The target is a DinB-like domain-containing protein from Chloroflexota.

Target sequence: MKPSMIFYPWKKIRKQLIEMLDQFGESNLDYQPFPSSWSIGKIFLHIAECEDYWIHYVVRKELPPKIRYELKDYPSLNAIKMKLKISQERTESFLETLKEQDLDWRFKTPAGESLTLYEIFWHVLEHEIHHRGELSMILGTLGQKGLDV

Starting minibinder sequence: GFFFFDDGSFFGLFYEFYRQFHDQFFEAFQEALRAASDNDDDDDDDDEADEEFFEAWDRLYDDLRRFERQFERAMRNRN

In silico complex, binder last:
Amino acid sequence: MKPSMIFYPWKKIRKQLIEMLDQFGESNLDYQPFPSSWSIGKIFLHIAECEDYWIHYVVRKELPPKIRYELKDYPSLNAIKMKLKISQERTESFLETLKEQDLDWRFKTPAGESLTLYEIFWHVLEHEIHHRGELSMILGTLGQKGLDV
Amino acid sequence: GFFFFDDGSFFGLFYEFYRQFHDQFFEAFQEALRAASDNDDDDDDDDEADEEFFEAWDRLYDDLRRFERQFERAMRNRN
């Protein structure tokens, strides 16, 4: 099975992430659920950070090593949506270039572990799923407070 | 480690629950993918293997959505 087909459902996962961003709205982007936690906007940007770092820097060497997206540089829903869409479109384009056996290629992590390309794609997807769980909890918190979410 | 949780955004009970859930899902999904790949020897059998694989994806996604709604509801109803 081609890598683009194996990870095809990622499109649906990302689409709903963007819908979740709309549920929060512009006014909640700088909300911090706990002292010293990231803001909601930063959590969404961090999903793109992880994707761009692992796939487009570690694997592909097409982006510079410092990948950091901050709410001050992406201060609107639309800016955050565009970052998430651009990152995913770049990933989808890369997946289309791969053959199934390419998923067995190995890459060394900064910690010195050896991971296959399959494991890297899956871990980036799992990272997004993890943060969706956190965002779902934060949506519930805002709903308890009587906000328009 | 660093690969999964290189940030400070994860919180308490969610982290422990999600870690157990994640490990069980990841292993089950890799087994389903491996089984689908082992059936790629024949063009006639590829459609059934692909269908089984996409059904596993659909189940994973439905469970994810159910999990997310449970988290949202739990926080909304918290005292």
């Amino acid at each position: 099975m081609k890598p683009s087909m194996i990870f095809y459902p990622w499109k649906k996962i990302r689409k709903q992430l963007i819908e979740m961003l709309d549920q929060f709205g512009e006014s909640n982007l700088d909300y911090q659920p706990f002292p010293s936690s990231w803001s909601i906007g930063k959590i969404f940007l961090h999903i793109a950070e992880c994707e761009d770092y692992w796939i487009h820097y570690v694997v592909r060497k097409e982006l510079p090593p410092k990948i950091r997206y901050e709410l001050k540089d992406y201060p609107s829903l639309n800016a955050i949506k565009m970052k998430l869409k651009i990152s995913q479109e770049r990933t989808e384009s890369f997946l289309e270039t791969l053959k199934e056996q390419d998923l067995d290629w190995r890459f060394k992590t900064p910690a010195g572990e050896s991971l296959t390309l399959y494991e890297i794609f899956w871990h980036v997807l799992e990272h997004e799923i993890h943060h969706r769980g956190e965002l779902s909890m934060i949506l519930g918190t805002l709903g308890q407070k009587g906000l328009d979410v | 480690g660093f690969f999964f949780f290189d940030d400070g955004s994860f919180f308490g009970l969610f982290y422990e629950f999600y870690r157990q859930f994640h490990d069980q899902f990841f292993e089950a999904f890799q087994e389903a993918l491996r089984a689908a790949s082992d059936n790629d020897d024949d063009d006639d059998d590829d459609d059934e293997a692909d269908e089984e694989f996409f059904e596993a994806w659909d189940r994973l996604y439905d469970d994810l959505r159910r999990f997310e709604r449970q988290f949202e509801r739990a926080m909304r109803n918290r005292n």

All structures and binding outcomes here are computed, and none has been checked by experiment.

## Design 1

The substitutions p.Gln30Trp/p.Trp57Met add a tryptophan to the binder's helix 1 and remove one from helix 2. The starting binder cannot be placed reliably on the target, so its contacts are unknown. In summary, the prediction is a setback. The placement stays uncertain, leaving the cause open.

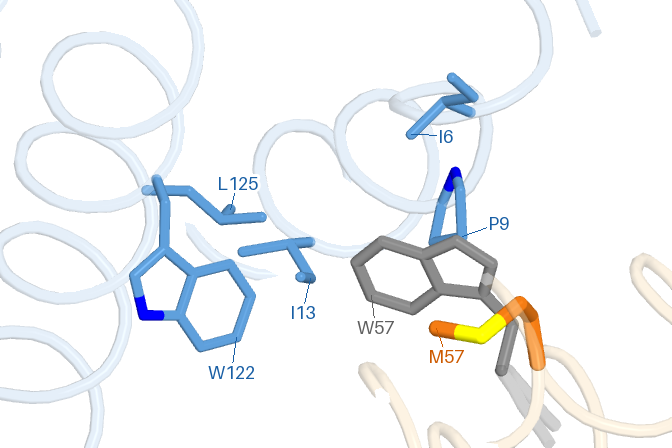
Binder p.Trp57Met with target Ile6, Pro9 and Trp122, showing the old side chain in gray, the new one in orange and target residues in blue. In every panel, a dashed line is a polar contact in that particular model; only those that persist from model to model count as bonds in the text.

## Design 2

Next, p.Arg78Ala trims a charged loop residue near the binder's C-terminus. This binder is predicted to be on par with the start, and the substitution is not kept. Ala78 only grazes target Gln144, which suggests the side chain matters little here.

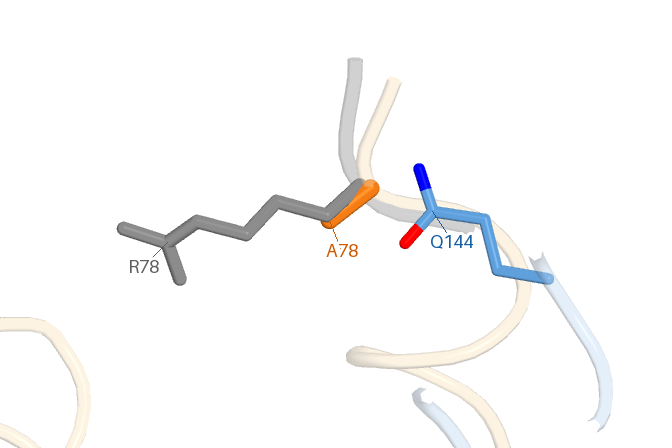
Binder p.Arg78Ala with target Gln144.

## Design 3

In helix 2, p.Phe53Leu replaces an aromatic ring that has no assigned partner. The predicted outcome is a loss of affinity. Leucine offers less hydrophobic surface, which may matter, but no dependable pose supports that idea.

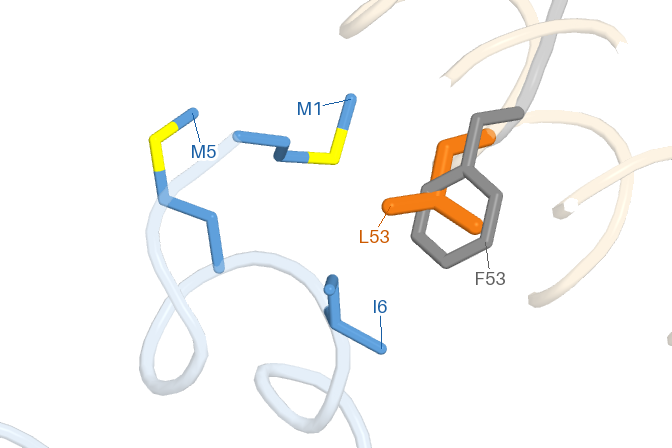
Binder p.Phe53Leu with target Met1, Met5 and Ile6.

## Design 4

With p.Phe11Val/p.Glu68Tyr, helix 1 loses a ring and helix 2 gains one in place of an acid. Predicted affinity is diminished versus the start. Neither version docks convincingly, so contacts cannot explain it.

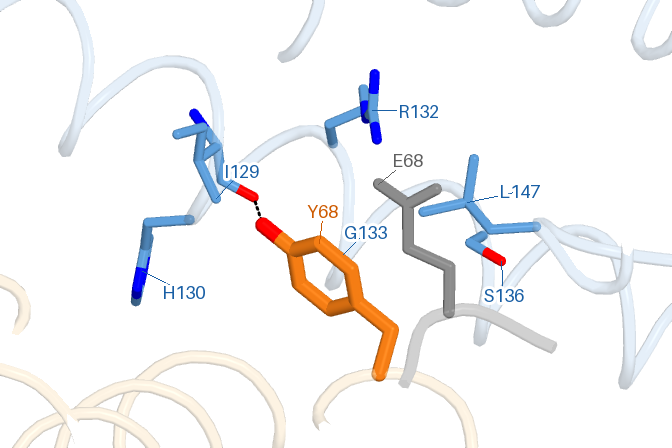
Binder p.Glu68Tyr with target Ile129, Arg132 and Ser136.

## Design 5

Late in helix 2, p.Phe71Asp exchanges a ring of unknown contacts for a short acid. Taken alone, it may well make binding less tight, according to the prediction. The pose remains unresolved, though a charge may be unwelcome at this position.

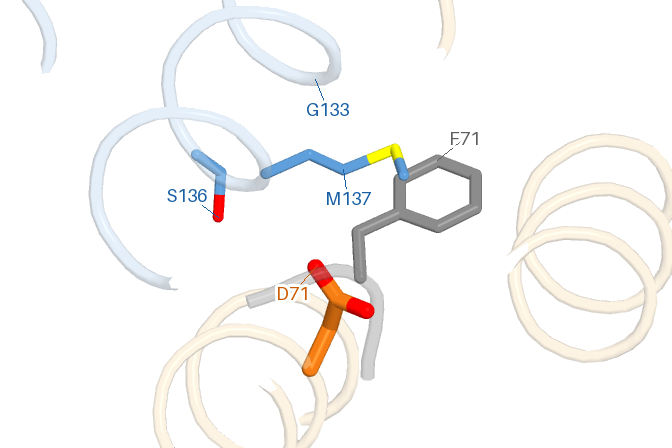
Binder p.Phe71Asp with target Gly133, Ser136 and Met137.

## Design 6

The pair p.Glu72Gln/p.Met75Asn puts neutral amides near the end of helix 2. Relative to the start, it weakens the modelled association. There are no trustworthy contacts, before or after, to say why.

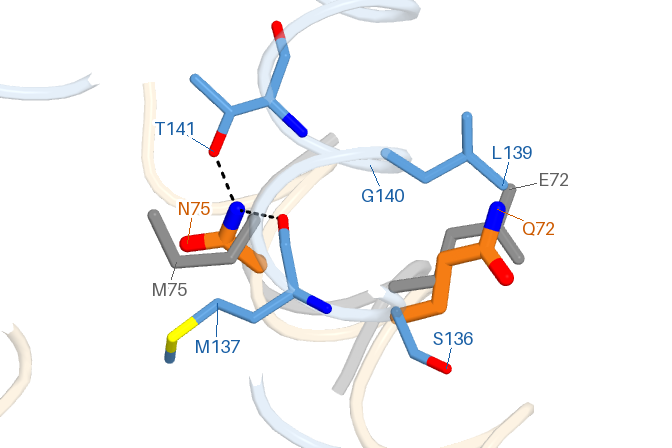
Binder p.Glu72Gln/p.Met75Asn with target Met137, Leu139 and Gly140.

## Design 7

Midway along helix 2, p.Tyr61His/p.Arg65Lys substitutes a smaller ring and a different positive group. The computed result amounts to a setback. With both binding modes uncertain, neither substitution can be singled out.

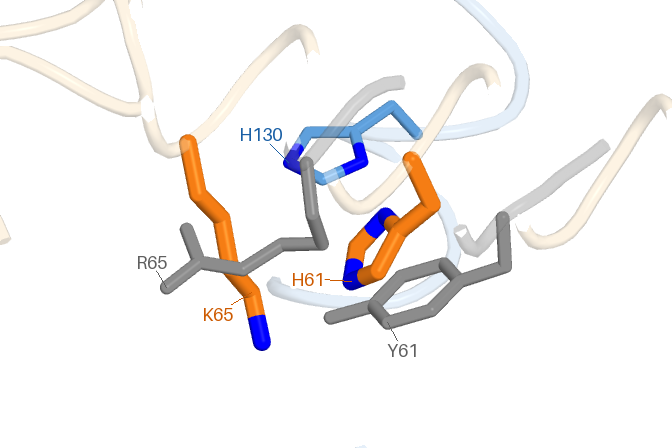
Binder p.Tyr61His/p.Arg65Lys with target His130, the old binder superimposed on the new pose.

## Design 8

In helix 1, p.Leu33Phe enlarges a hydrophobic residue whose partners are undefined. The prediction is that this is likely a poorer binder than the start. The extra bulk brings no settled pose and no structural explanation.

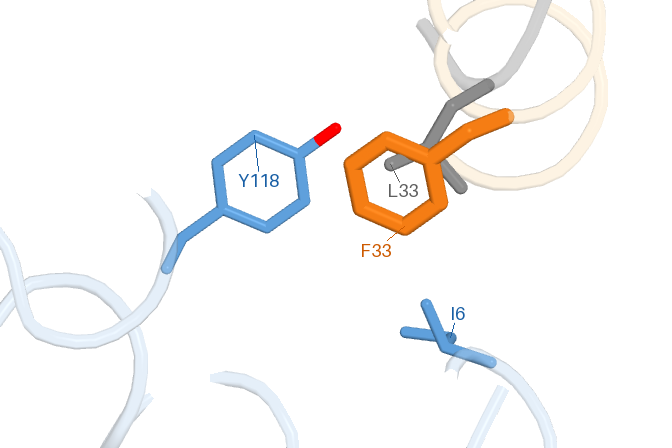
Binder p.Leu33Phe with target Ile6 and Tyr118.

## Design 9

The set p.Phe5Trp/p.Phe29Met/p.Arg65Tyr/p.Glu68Met alters the N-terminal loop and both helices, removing two charges. A loss of affinity is predicted. The complex is ill defined before and after, so the cause is unclear.

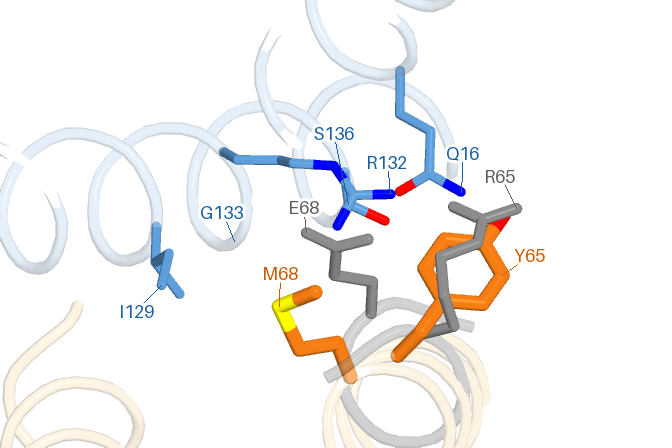
Binder p.Arg65Tyr/p.Glu68Met with target Gln16, Ile129 and Arg132.

## Design 10

Here p.Phe11Tyr/p.Phe29Tyr/p.Tyr61Asn/p.Met75Leu adds hydroxyls to two helix 1 rings and replaces a tyrosine and a methionine in helix 2. Expected affinity is diminished versus the start, which is still the best design so far. Again there is no reliable geometry to interpret.

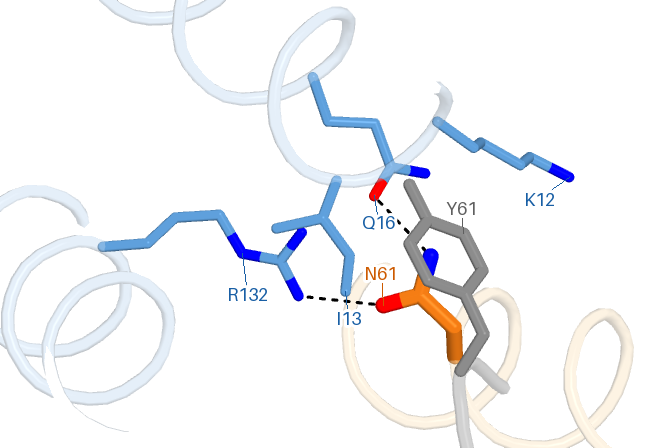
Binder p.Tyr61Asn with target Lys12, Ile13, Gln16 and Arg132.

## Design 11

With p.Phe71Leu, a helix 2 ring with no established contacts becomes a smaller, aliphatic side chain. On its own, this variant may well bind more tightly than the start, by the prediction, and it is carried forward.

The binder now has a credible pose, with Leu71 resting against target Gly133 and Met137. Glycine leaves a shallow patch on a helix, and methionine gives it a nonpolar edge. Leucine plausibly fits there better than a rigid ring, while keeping the hydrophobicity that aspartate lacks in design 5.

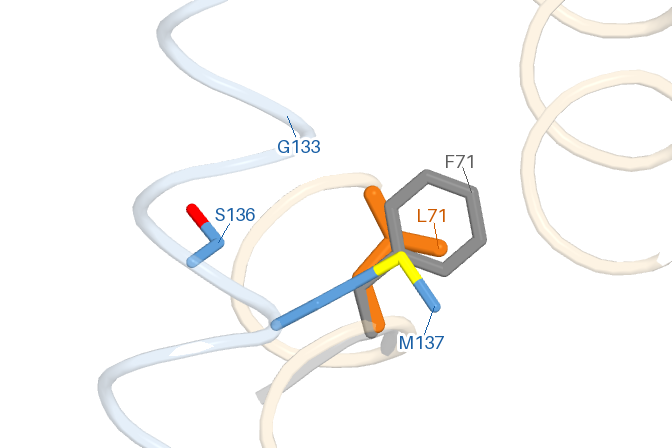
Binder p.Phe71Leu with target Gly133, Ser136 and Met137.

## Design 12

The pair p.Phe29Glu/p.Phe54Asn makes two aromatic positions polar. Phe29 in helix 1 lies against target Trp122, and Phe54 in helix 2 covers target Met5, Tyr8 and Pro9. Relative to the best design so far, the predicted association is greatly weakened.

The defined pose disappears. Stripping hydrophobic contacts from both helices is a likely cause, though each substitution's share is unknown.

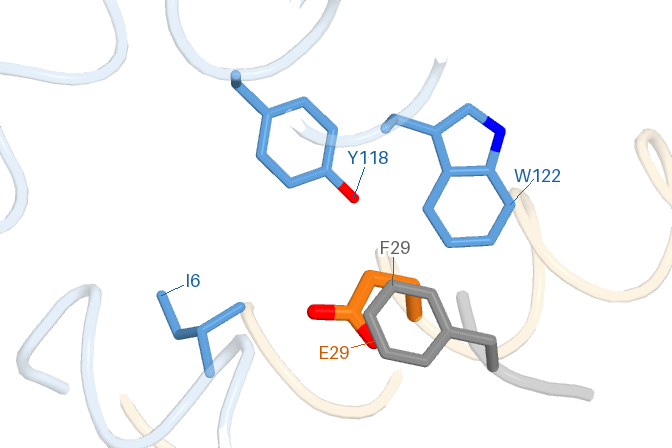
Binder p.Phe29Glu with target Ile6, Tyr118 and Trp122.

## Design 13

Both parts of p.Phe14Ile/p.Gln30Asp fall in helix 1. Phe14 touches target His130, Gly133, Glu134 and Met137, while Gln30 hydrogen-bonds to target Tyr118. In short, the prediction is a large improvement, and both are kept.

Ile14 touches only target Met137, Asp30 has no lasting partner, and the binder shifts. Its Phe21 now meets target Ile129, and its His22 packs against and hydrogen-bonds to target Trp122. Binder Phe25, Phe29 and Leu33 let go of target Ile129, Trp122 and Ile6, respectively. A smaller residue at 14 may let the helix settle better, but releasing the Gln30 hydrogen bond could also contribute.

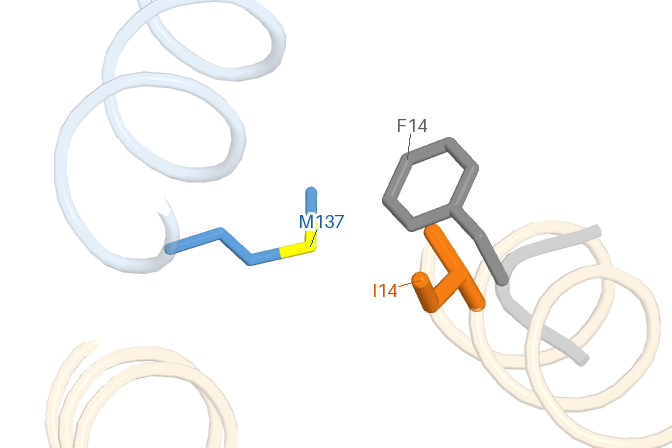
Binder p.Phe14Ile with target Met137, the old binder superimposed on the new pose.

## Design 14

In helix 2, p.Phe53Val shrinks a residue that contacts target Met1 and Ile6. This is predicted to be a far poorer binder than the best design so far.

Val53 reaches only target Met1. Binder His22 loses target Trp122 and binder Tyr18 loses target Ile129, although other helix 1 rings gain contacts. Together with design 3, this suggests position 53 needs the size of phenylalanine. Valine's low helix propensity may add to the cost.

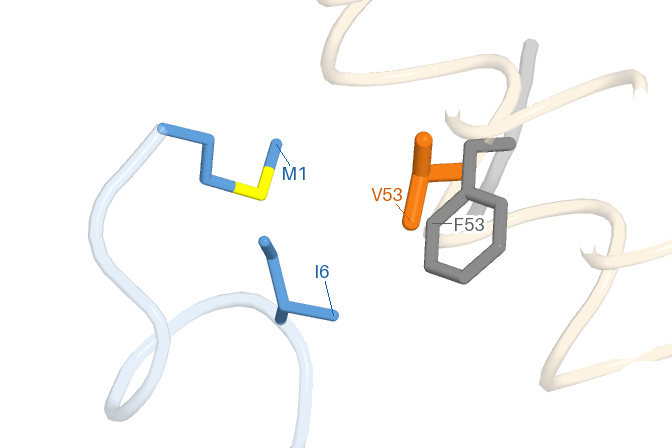
Binder p.Phe53Val with target Met1 and Ile6.

## Design 15

The pair p.Ile14Tyr/p.Ser37Arg enlarges two helix 1 residues. Ile14 touches target Met137, and Ser37 has no consistent contact. The predicted outcome is lower affinity.

Tyr14 hydrogen-bonds to target His130 and meets target Gly133 and Met137, while Arg37 forms a salt bridge with target Glu100. However, the pose shifts, separating binder Phe21 from target Ile129 and breaking the hydrogen bond from binder His22 to target Trp122. This partly reverses design 13, so a ring at 14 may impose a less favorable seating despite good local contacts.

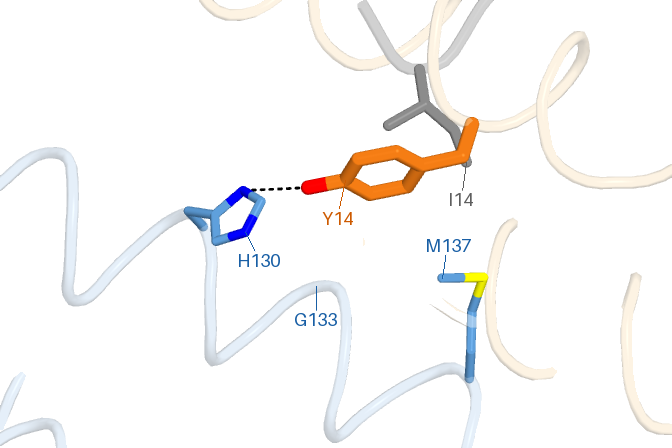
Binder p.Ile14Tyr with target His130, Gly133 and Met137.

## Design 16

In helix 2, p.Glu68Tyr replaces an acid that lies against target Arg132 and forms a salt bridge with it. Predicted affinity is sharply diminished versus the best design so far.

The binder can no longer be positioned with confidence. Tyrosine cannot supply the charge pairing, and its ring may also crowd the site.

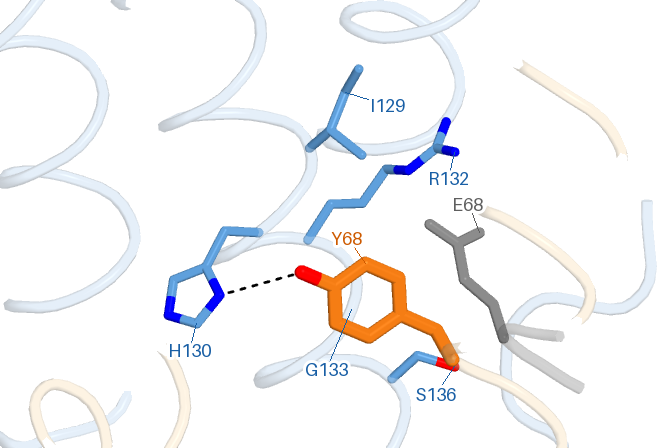
Binder p.Glu68Tyr with target Ile129, Arg132 and Gly133.

## Design 17

The set p.Phe26Met/p.Ser37Ala/p.Phe54Gln/p.Asn79Pro spans both helices and the tail. Phe26 contacts target Tyr118 and Trp122, Phe54 contacts target Met5, Asn79 brushes target Gln144, and Ser37 has no regular partner. Taken together, these may well tighten binding, according to the prediction, and all four are kept.

Met26 and Gln54 retain their predecessors' partners, while Ala37 and Pro79 make no persistent contact. Binder Leu33 leaves target Glu100. Binder Trp57 leaves target Ile13, nestles against target Trp122 and Leu125, and hydrogen-bonds to the backbone of target Ile6. That repositioning may explain the gain, but no single substitution can be credited.

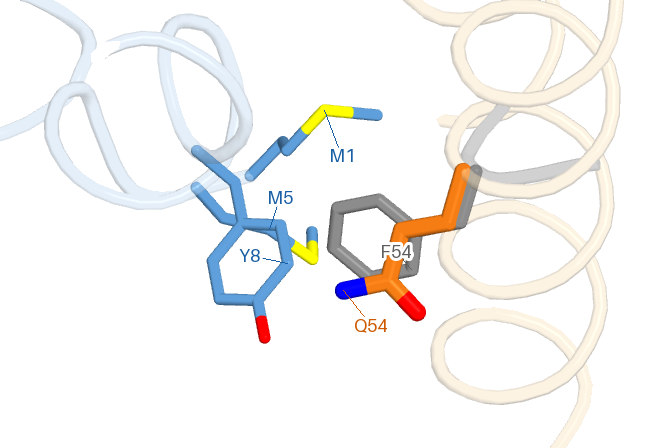
Binder p.Phe54Gln with target Met1, Met5 and Tyr8.

## Design 18

All of p.Asp50Glu/p.Asp58Asn/p.Tyr61Glu/p.Glu72Gln lies in helix 2. Asp50 touches target Met1 and Met5, Asp58 has no stable partner, and Glu72 touches target Leu139. Tyr61 sits among target Lys12, Ile13, Gln16 and Arg132, hydrogen-bonding to Gln16 and Arg132. Relative to the best design so far, the modelled association is much weaker.

Glu61 keeps target Lys12 and forms a salt bridge with target Arg132, but loses the rest. Glu50 retains only target Met1, Asn58 skims target Lys12, and Gln72 stays on target Leu139. Binder Trp57 also loses its hydrogen bond and its contact with target Trp122. A salt bridge probably cannot replace the tyrosine's packing and hydrogen bonds, although the other substitutions may share responsibility.

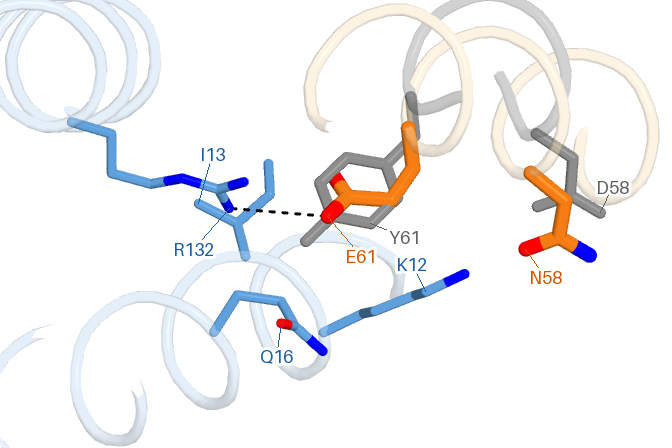
Binder p.Asp58Asn/p.Tyr61Glu with target Lys12, Ile13, Gln16 and Arg132.

## Design 19

Now p.Glu68Tyr is applied to design 17, where Glu68 still packs against target Arg132 in a salt bridge. The prediction comes out as a major setback.

The pose again becomes uncertain. The same result in two backgrounds supports the inference that this charge pair helps anchor the binder.

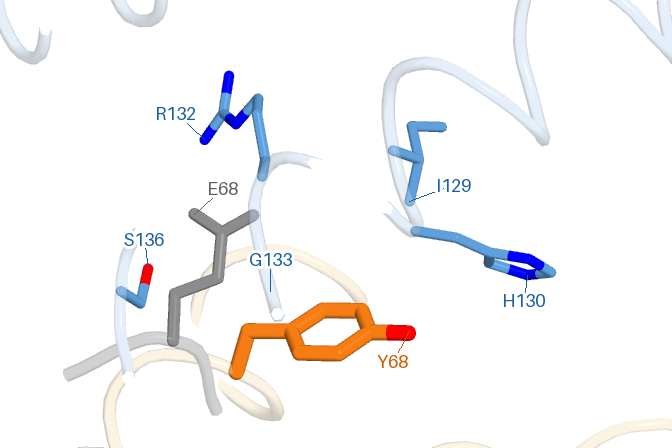
Binder p.Glu68Tyr with target Ile129, Arg132 and Ser136, the variant superimposed on the earlier design's pose.

## What the predictions favor

The best overall is design 17, predicted to bind far better than the start, with a confidently modelled interface. It carries p.Phe14Ile/p.Phe26Met/p.Gln30Asp/p.Ser37Ala/p.Phe54Gln/p.Phe71Leu/p.Asn79Pro.

Final sequence: GFFFFDDGSFFGLIYEFYRQFHDQFMEAFDEALRAAADNDDDDDDDDEADEEFQEAWDRLYDDLRRFERQLERAMRNRP

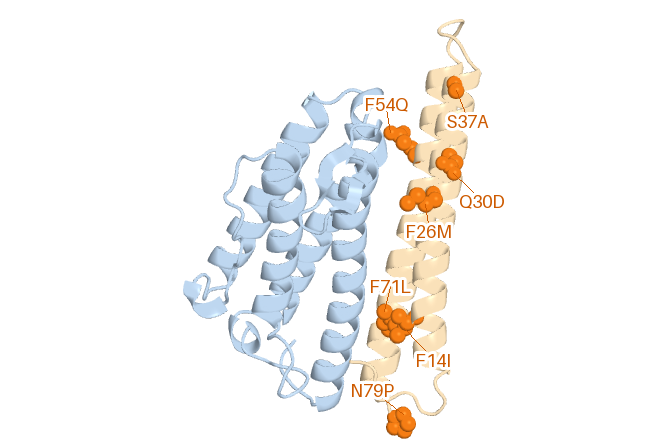
The final complex, with the target in pale blue, the binder in pale orange and side chains that differ from the start as orange spheres.

The predictions favor two helices presenting a mostly hydrophobic face with well-placed polar anchors. Single substitutions give the clearest guidance: leucine at binder position 71 against target Gly133 and Met137, phenylalanine at 53 against target Met1 and Ile6, and glutamate at 68 opposite target Arg132.

Combined substitutions and modelled contacts offer softer support for the rest. They favor a compact hydrophobic residue at binder position 14 beside target Met137, tryptophan at 57 against target Pro9, Trp122 and Leu125, and tyrosine at 61 bridging target Gln16 and Arg132. Binder Tyr18, Phe21, Phe25, Met26 and Phe29 cover the target surface around Tyr118, Trp122 and Ile129, while binder His22 hydrogen-bonds to target Trp122 and Glu126.

In the binder, the predictions argue against shrinking Phe53, putting aspartate or phenylalanine at 71, and trading Glu68 for tyrosine. More tentatively, they disfavor a ring at 14 and an acid at 29 or 61, even where the new residue makes a hydrogen bond or salt bridge of its own.